# Fitting an antibody to a greasy, acid-flanked site on ThiS

A binder faces a chemical conflict when exposed hydrophobic side chains lie among charged ones: it must cover the former without stranding the latter away from water. This site on the thiamine biosynthesis protein ThiS, from a Gammaproteobacteria bacterium, mixes leucines, a phenylalanine and a methionine with glutamates and lysines. All structures and binding outcomes described here were computed, not measured.

Target sequence: MQISVNGEEMEVSPGFTIGKLLNLLELTPERLAVEKNGMVISRKLLTKTTLEEGDKLEIVKAIGGG

Starting antibody Fv: VH: QVQLVQSGAEVKKPGASVKVSCKVSGYTITELDIHWVRQAPGKGLEWMGGFYFGYKAKIYAQKFQGRVTMTEDTSTDTAYMELSSLRSEDTAVYYCATLPRLGFDGDIPAPWGRGTLVTVSS VL: QSALTQPPSASGSPGQSVTISCTGTSSDGEDYDYVSWYQQHPGKAPKLMIYEDSKRPSGVPDRFSGSKSGNTASLTVSGLQAEDEADYYCSSLVAFKGVYVFGTGTKVTVL

This is the structural model for those sequences.
């Protein structure tokens, strides 16, 4: 399935999670903010949130926790 | 002992497609991440995309999006890169390679294939 | 748009040191995770010389050293030898995008 991360397209398997994506990108969740289709995903939900076809993710540094 | 063995040189006409193979020996392909990097004559290295097998994820450089397809055959431990709609600017040596990730163990080889020359001429 | 800029050439006499810079886009700090360096002799595939900014793989002599400060990485080849005459490329993963980029390349000549 196709997703977009910060404007870069990726092909991933069905059932792929945001947590698995962060591991692929060599990122740790405690210093990041993640938006999926314009909606912020809380840090607690990152490892549990499953991606779907056409999802658009924006990942940025998060300086002040929230 | 890990080797990446690439298919032989190809001559193509503009508008055609080329499919380059990369056979892994010494490891199974499921244990590696395979990247494709090209180099036009007299020019620098250009990353085209990578397959992260442990994640079952493929990332393509934006420049090649829509023209490049990376596939694999685990039964033969072979990765493939197919580039379509060839132009004369696609004339290059195409390498398959392993590239280090964070936490790379420097005692483990990071091999490159020897390269496959693809020439696009009318 | 991500880019790693290197000087097109560098030279030194045998026994001297040569330092090659690799500078990323300077839009607001580091755009690049962990720099690698590759050596490429004519007609050959590139060989990994440095990974994670300053670490050497097994078999690479300690006269090859890497460093990074801010958005600039450097490769230093000390005790320059004739076999060091080659092209050198930096490479990095672009932060938050998962794509790799190679530097513009530097031809090192041993005089």
């Amino acid at each position: 399935m196709q997703i977009s991360v910060n404007g870069e397209e990726m092909e991933v398997s069905p059932g792929f999670t945001i947590g698995k994506l962060l591991n692929l990108l060599e990122l740790t969740p405690e210093r990041l903010a993640v938006e999926k289709n314009g909606m912020v995903i809380s840090r607690k939900l990152l490892t549990k949130t499953t991606l779907e076809e056409g999802d658009k993710l924006e990942i940025v540094k998060a300086i002040g926790g929230g | 002992q890990v080797q990446l063995v690439q298919s032989g040189a190809e001559v193509k006409k503009p508008g055609a497609s080329v499919k380059v193979s990369c056979k892994v020996s010494g490891y199974t392909i499921t244990e590696l991440d395979i990247h494709w990097v090209r180099q036009a004559p007299g020019k620098g290295l250009e990353w085209m995309g990578g397959f992260y097998f442990g994640y079952k994820a493929k990332i393509y450089a934006q420049k090649f999006q829509g023209r490049v397809t990376m596939t694999e055959d685990t039964s033969t431990d072979t990765a493939y890169m197919e580039l379509s709609s060839l132009r004369s600017e696609d004339t290059a040596v195409y390498y398959c390679a392993t590239l280090p990730r964070l936490g790379f163990d420097g005692d483990i080889p990071a091999p490159w294939g020897r390269g496959t020359l693809v020439t696009v001429s009318s | 748009q991500s880019a790693l800029t290197q000087p097109p050439s560098a030279s030194g006499s045998p026994g001297q040191s040569v330092t090659i810079s690799c500078t990323g886009t300077s839009s607001d700090g580091e755009d690049y995770d962990y720099v690698s360096w590759y050596q490429q002799h004519p007609g050959k595939a590139p060989k990994l010389m440095i990974y994670e900014d300053s670490k050497r793989p097994s078999g690479v002599p300690d006269r090859f050293s890497g460093s990074k400060s801010g958005n600039t990485a450097s490769l230093t080849v000390s005790g320059l030898q004739a076999e060091d005459e080659a092209d050198y490329y930096c490479s990095s993963l672009v932060a938050f995008k998962g794509v790799y980029v190679f530097g513009t390349g530097t031809k090192v000549t041993v005089l």

Numbering is sequential along each chain. Antibody residues are marked VH or VL, and unmarked residues belong to ThiS. Each variant was built from and compared with the parent sequence, the best design up to that point.

## 1. VH p.Tyr55Glu and VH p.Arg101Leu

With VH p.Tyr55Glu and VH p.Arg101Leu in place, predicted binding was weaker than for the parent sequence. No reliable pose emerged. In CDR-H2, VH Tyr55 had rested against Phe16, Lys20, Asn23 and Leu24. In CDR-H3, VH Arg101 had formed a salt bridge with Glu26 and hydrogen-bonded to the Asn23 and Leu24 backbone. Losing either the ring or the charge could have been responsible.

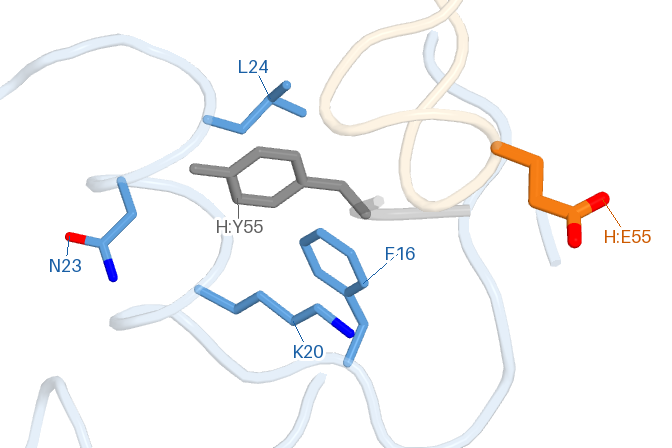
VH p.Tyr55Glu overlaid on the parent pose, with the old side chain gray, the new one orange, and target Phe16, Lys20, Asn23 and Leu24 blue. These views use one predicted model apiece and draw its polar contacts as dashes; only those that persist from model to model count as bonds in the text.

## 2. VH p.Lys58Arg

The predicted outcome of VH p.Lys58Arg was no real change in binding. Arginine kept this CDR-H2 position's backbone-to-backbone hydrogen bond with Glu11 and added a salt bridge to it. Exposed ion pairs often contribute little, which may explain the tie.

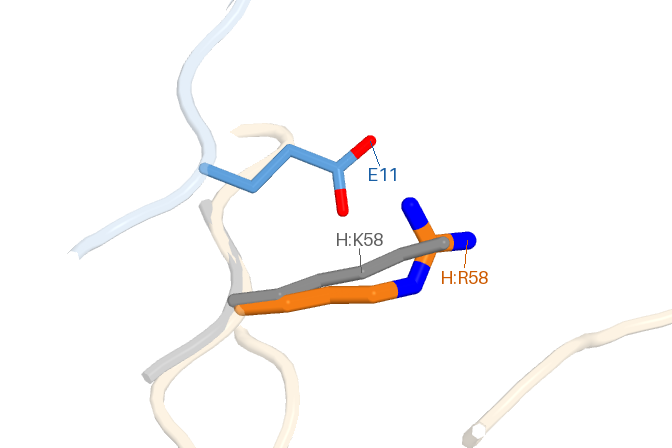
VH p.Lys58Arg beside Glu11.

## 3. VH p.Ala57Lys

Computationally, the binder carrying VH p.Ala57Lys bound less favorably than the parent sequence. Its placement was uncertain. The CDR-H2 alanine had grazed Glu11, Val12, Phe16 and Leu24, suggesting a tight, largely nonpolar space unsuited to a long, charged side chain.

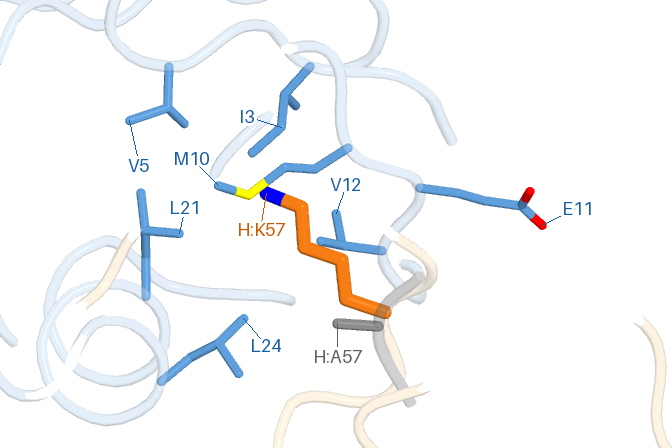
VH p.Ala57Lys overlaid on the parent pose near Met10, Glu11, Val12 and Leu24.

## 4. VH p.Ala57Leu and VH p.Arg101Pro

VH p.Ala57Leu with VH p.Arg101Pro weakened predicted binding. Again there was no dependable pose. Leucine may have crowded the alanine's niche, while proline could not reproduce arginine's hydrogen bonds or salt bridge. Their effects could not be separated.

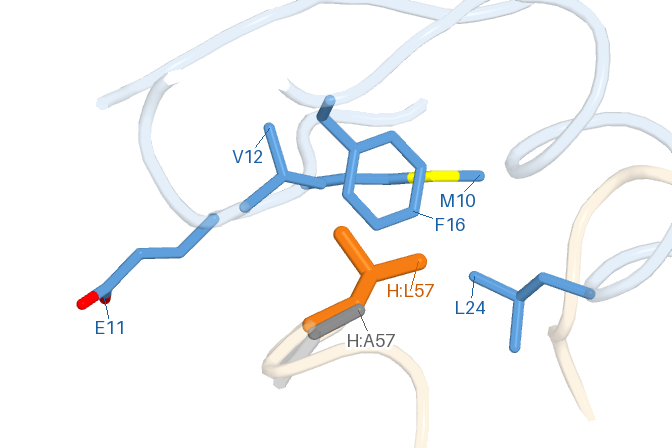
VH p.Ala57Leu overlaid on the parent pose near Val12, Phe16 and Leu24.

## 5. VH p.Tyr55Ile and VL p.Lys97Leu

The outcome of VH p.Tyr55Ile and VL p.Lys97Leu was a predicted loss of binding. The complex could not be modelled confidently. Isoleucine lacks tyrosine's flat face and hydroxyl, and leucine removed a CDR-L3 positive charge that had lain against Glu8.

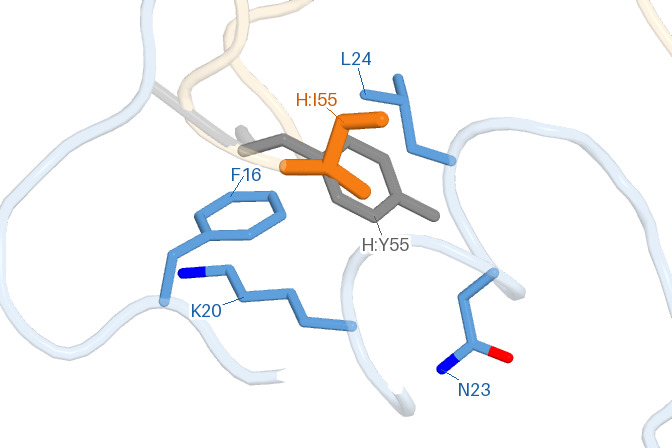
VH p.Tyr55Ile overlaid on the parent pose near Phe16, Lys20, Asn23 and Leu24.

## 6. VL p.Leu93Arg and VL p.Lys97Arg

In the model, the binder carrying VL p.Leu93Arg and VL p.Lys97Arg bound more favorably than the parent sequence. VL Leu93 had only brushed Leu25 and Glu26, whereas arginine hydrogen-bonded to the Leu25 backbone and paired with Glu26. VL Arg97 formed a salt bridge with Glu8 and also contacted Asn6. Matching these acids from CDR-L3 probably helped, and both substitutions were carried forward.

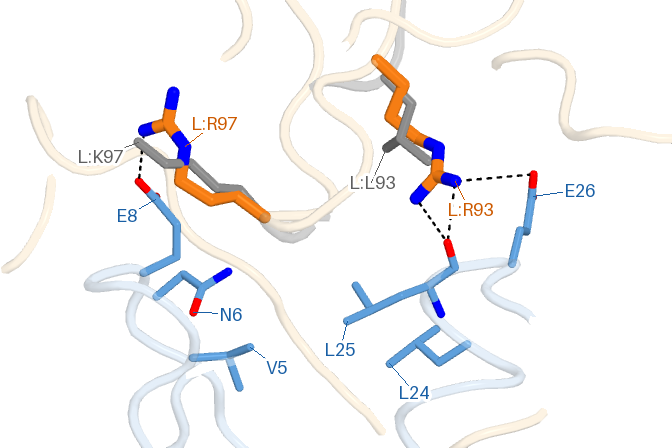
VL p.Leu93Arg and VL p.Lys97Arg with Asn6, Glu8, Leu25 and Glu26.

## 7. VH p.Tyr55Asn

With VH p.Tyr55Asn in place, computed binding fell below that of the parent sequence. Asparagine hydrogen-bonded to Asn23 and still touched Leu24, but no longer reached Phe16 or Lys20. This lone substitution suggested that a hydrogen bond could not replace the ring's broad coverage.

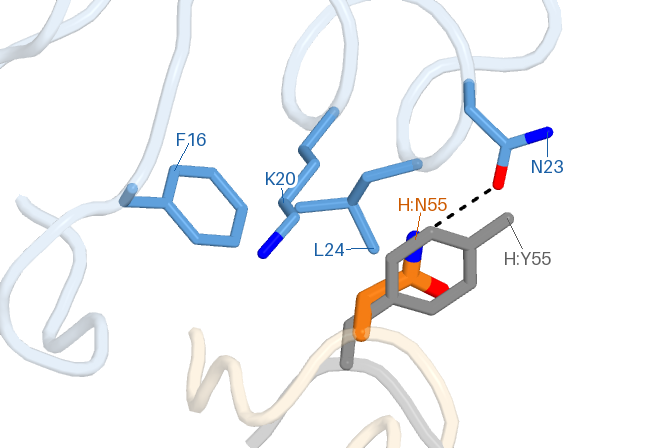
VH p.Tyr55Asn with Phe16, Lys20, Asn23 and Leu24.

## 8. VH p.Lys58Tyr and VL p.Val99Lys

The predicted outcome of VH p.Lys58Tyr and VL p.Val99Lys was a large loss of binding. No trustworthy pose remained. Tyrosine could not supply the salt bridge that VH Lys58 by now made with Glu11, and lysine replaced a compact valine lying against Glu8. Either could have disrupted the fit along this target strand.

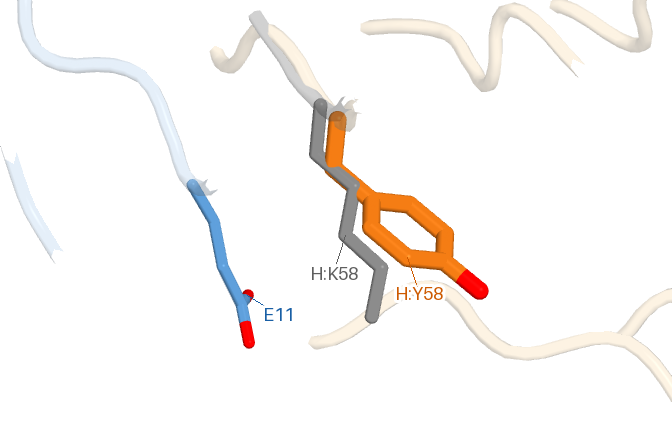
VH p.Lys58Tyr beside Glu11.

## 9. VH p.Gly103Asp and VL p.Ala95Arg

Computationally, VH p.Gly103Asp with VL p.Ala95Arg compared favorably with the parent sequence. Neither original residue had made a lasting target contact. VL Arg95 now lay against Leu27, plausibly using its hydrocarbon stem, and VL Phe96 regained contact with Ile59. VH Asp103 sat near the like-charged Glu26, so its own contribution was unclear. Both substitutions were kept.

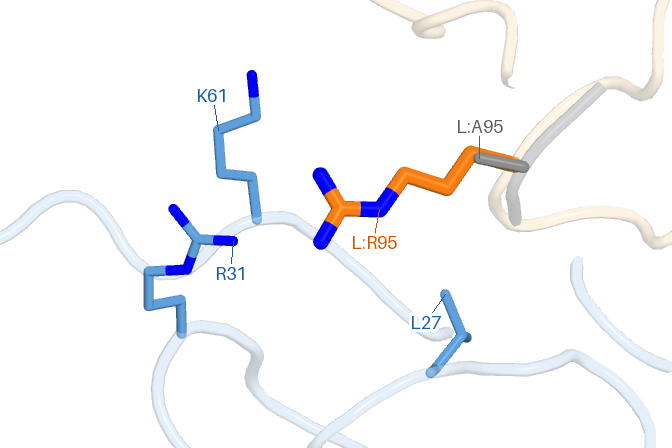
VL p.Ala95Arg with Leu27, Arg31 and Lys61.

## 10. VH p.Leu102Gly and VL p.Arg97Lys

With VH p.Leu102Gly and VL p.Arg97Lys in place, predicted binding was about the same. Glycine gave up leucine's packing on Glu26 but kept the backbone hydrogen bond, and lysine preserved the Glu8 salt bridge. Backbone and charge apparently mattered more than exact side-chain shape.

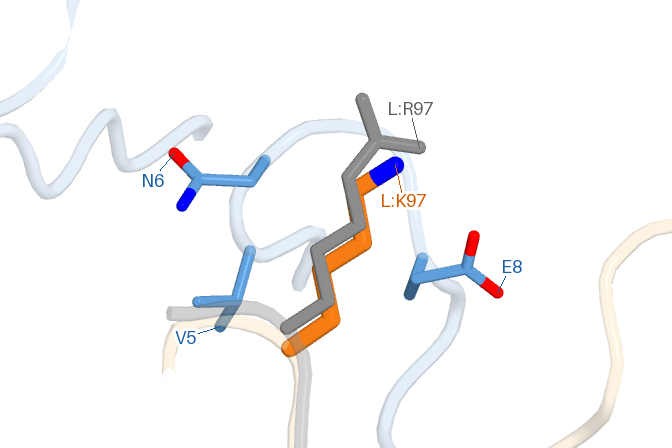
VL p.Arg97Lys with Val5, Asn6 and Glu8.

## 11. VL p.Arg95Lys and VL p.Phe96Leu

VL p.Arg95Lys and VL p.Phe96Leu produced no real change in modelled binding. Lysine only skimmed Leu27. Leucine lost phenylalanine's contacts with Val60 and Lys61, but still covered Leu27 and Ile59, and its backbone hydrogen-bonded to Asn6. An aliphatic side chain seemed adequate for this patch.

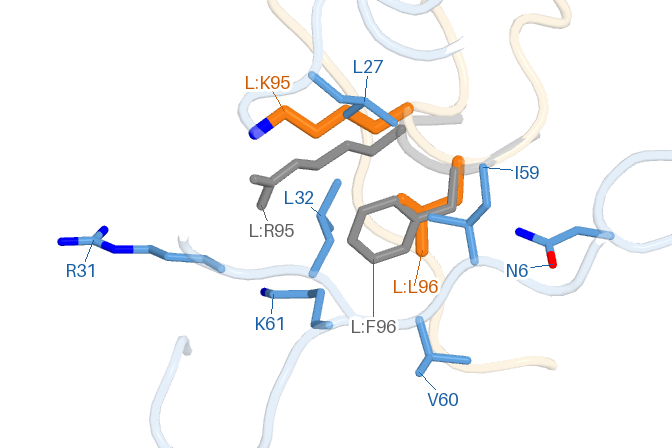
VL p.Arg95Lys and VL p.Phe96Leu with Asn6, Leu27, Ile59 and Lys61.

## 12. VH p.Leu102Arg and VH p.Asp107Gly

The binder carrying VH p.Leu102Arg and VH p.Asp107Gly was predicted to bind comparably to the parent sequence. Arginine retained the backbone hydrogen bond and added a salt bridge to Glu26, an acid perhaps already well served by VH Arg101 and VL Arg93. VH position 107 made no persistent target contact in either form.

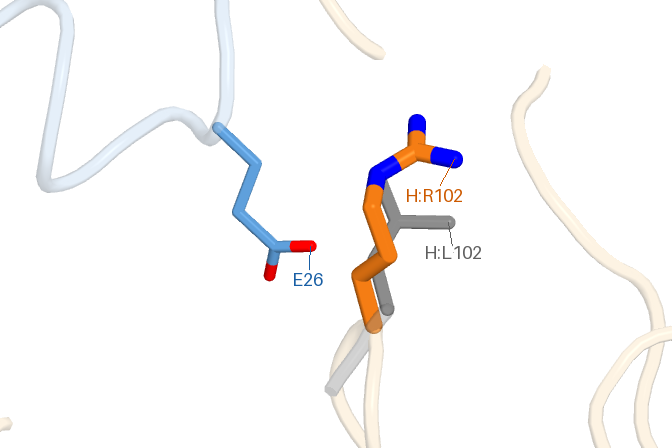
VH p.Leu102Arg beside Glu26.

## 13. VH p.Asp33Asn

With VH p.Asp33Asn in place, predicted binding was stronger than for the parent sequence. Neither side chain at this CDR-H1 position consistently touched ThiS. Elsewhere, the VH Asp103 backbone gained a hydrogen bond to Glu26, while VL Tyr34 lost one, so contacts offered no clear explanation. Removing negative charge may have suited the acidic target. The substitution was carried forward.

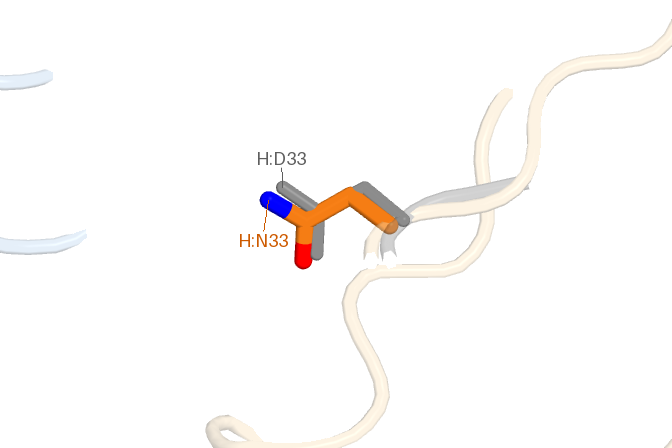
VH p.Asp33Asn, with no target residue close enough to be drawn.

## 14. VH p.Ile59Pro

The outcome of VH p.Ile59Pro was a large predicted loss of binding. The pose became unreliable. Isoleucine had leaned on Met10, and proline may have both removed that packing and distorted the adjacent CDR-H2 backbone that paired with Glu11.

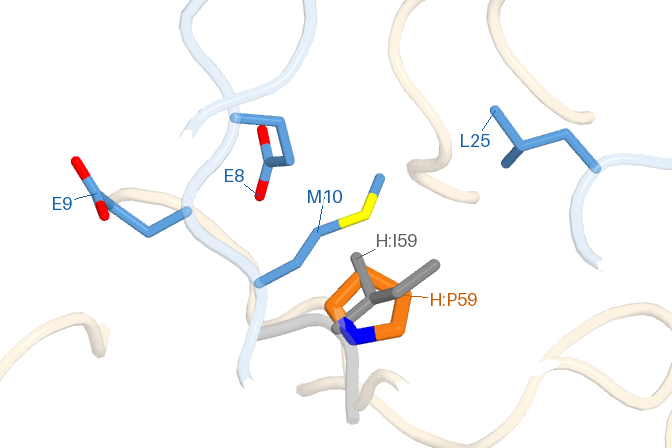
VH p.Ile59Pro overlaid on the parent pose near Glu8, Glu9, Met10 and Leu25.

## 15. VH p.Leu102Glu and VL p.Arg97Tyr

Computationally, the binder carrying VH p.Leu102Glu and VL p.Arg97Tyr bound far less favorably than the parent sequence. Glutamate kept the backbone hydrogen bond but placed negative charge beside Glu26. Tyrosine still touched Asn6 and Glu8 but lost the salt bridge. Both changes probably worsened the charge match, in unknown proportions.

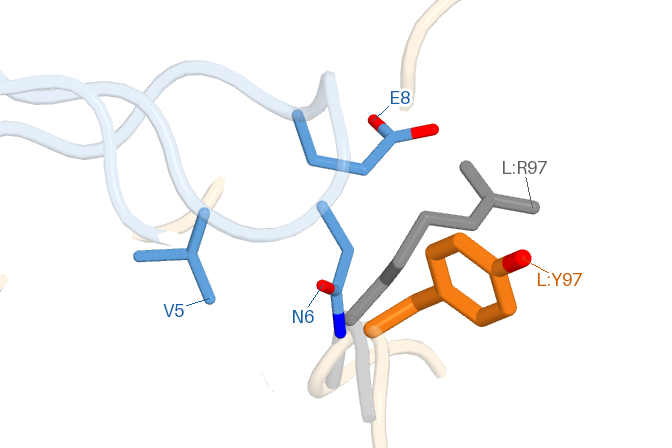
VL p.Arg97Tyr with Val5, Asn6 and Glu8.

## 16. VH p.Glu31Asp and VH p.Leu102Arg

With VH p.Glu31Asp and VH p.Leu102Arg in place, computed binding roughly matched that of the parent sequence. The CDR-H1 swap conserved charge at a position without stable target contacts. VH Arg102 kept its backbone hydrogen bond to Glu26, this time without a salt bridge.

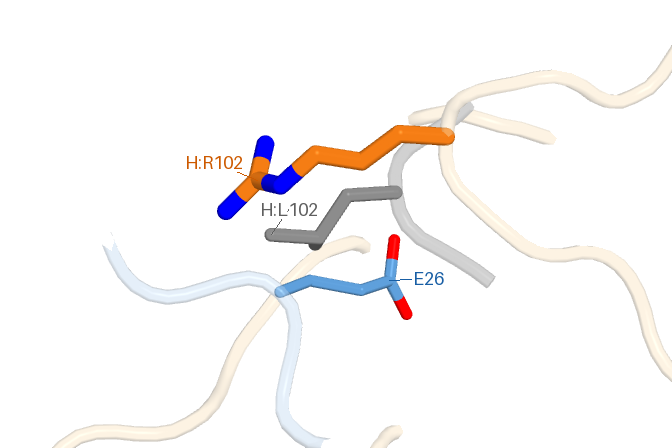
VH p.Leu102Arg beside Glu26.

## 17. VH p.Leu102Arg and VH p.Ile108Tyr

The predicted outcome of VH p.Leu102Arg and VH p.Ile108Tyr was essentially unchanged binding. VH Arg102 again held Glu26 through its backbone, and neither isoleucine nor tyrosine at VH position 108 engaged the target consistently.

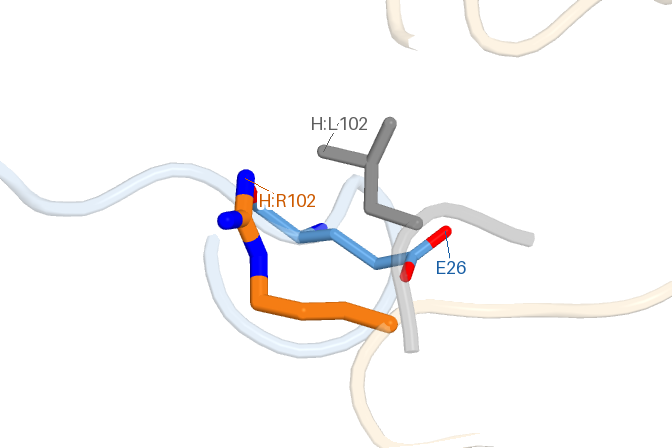
VH p.Leu102Arg beside Glu26.

## The resulting design

Variant 13 was the best overall, combining VH p.Asp33Asn and p.Gly103Asp with VL p.Leu93Arg, p.Ala95Arg and p.Lys97Arg. It was predicted to bind far better than the starting antibody, with moderate confidence in the modelled interface.

Final sequence: VH: QVQLVQSGAEVKKPGASVKVSCKVSGYTITELNIHWVRQAPGKGLEWMGGFYFGYKAKIYAQKFQGRVTMTEDTSTDTAYMELSSLRSEDTAVYYCATLPRLDFDGDIPAPWGRGTLVTVSS VL: QSALTQPPSASGSPGQSVTISCTGTSSDGEDYDYVSWYQQHPGKAPKLMIYEDSKRPSGVPDRFSGSKSGNTASLTVSGLQAEDEADYYCSSRVRFRGVYVFGTGTKVTVL

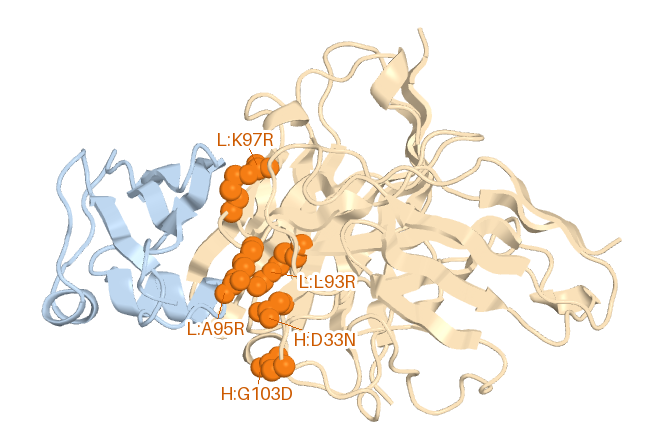
The final complex, with ThiS pale blue, the antibody pale orange and substituted side chains as orange spheres.

## What this site wants

The predictions favored nonpolar cover for the greasy patches: tyrosine at VH 55 over Phe16 and Leu24, a small residue at VH 57, isoleucine at VH 59 on Met10, and phenylalanine or leucine at VL 96 on Leu27 and Ile59.

They also favored positive charge facing the glutamates: lysine or arginine at VH 58 for Glu11 and at VL 97 for Glu8, and arginine at VH 101 and VL 93 for Glu26. Apart from VH 58, that evidence came from paired substitutions. Neutral asparagine was preferred to aspartate at VH 33, while VH 102 appeared to work mainly through its backbone and tolerated glycine, leucine or arginine.

The clearest changes to avoid were a small polar residue at VH 55, lysine at VH 57 and proline at VH 59. The predictions also disfavored combining an acid at VH 102 with loss of the VL 97 charge, or tyrosine at VH 58 with lysine at VL 99.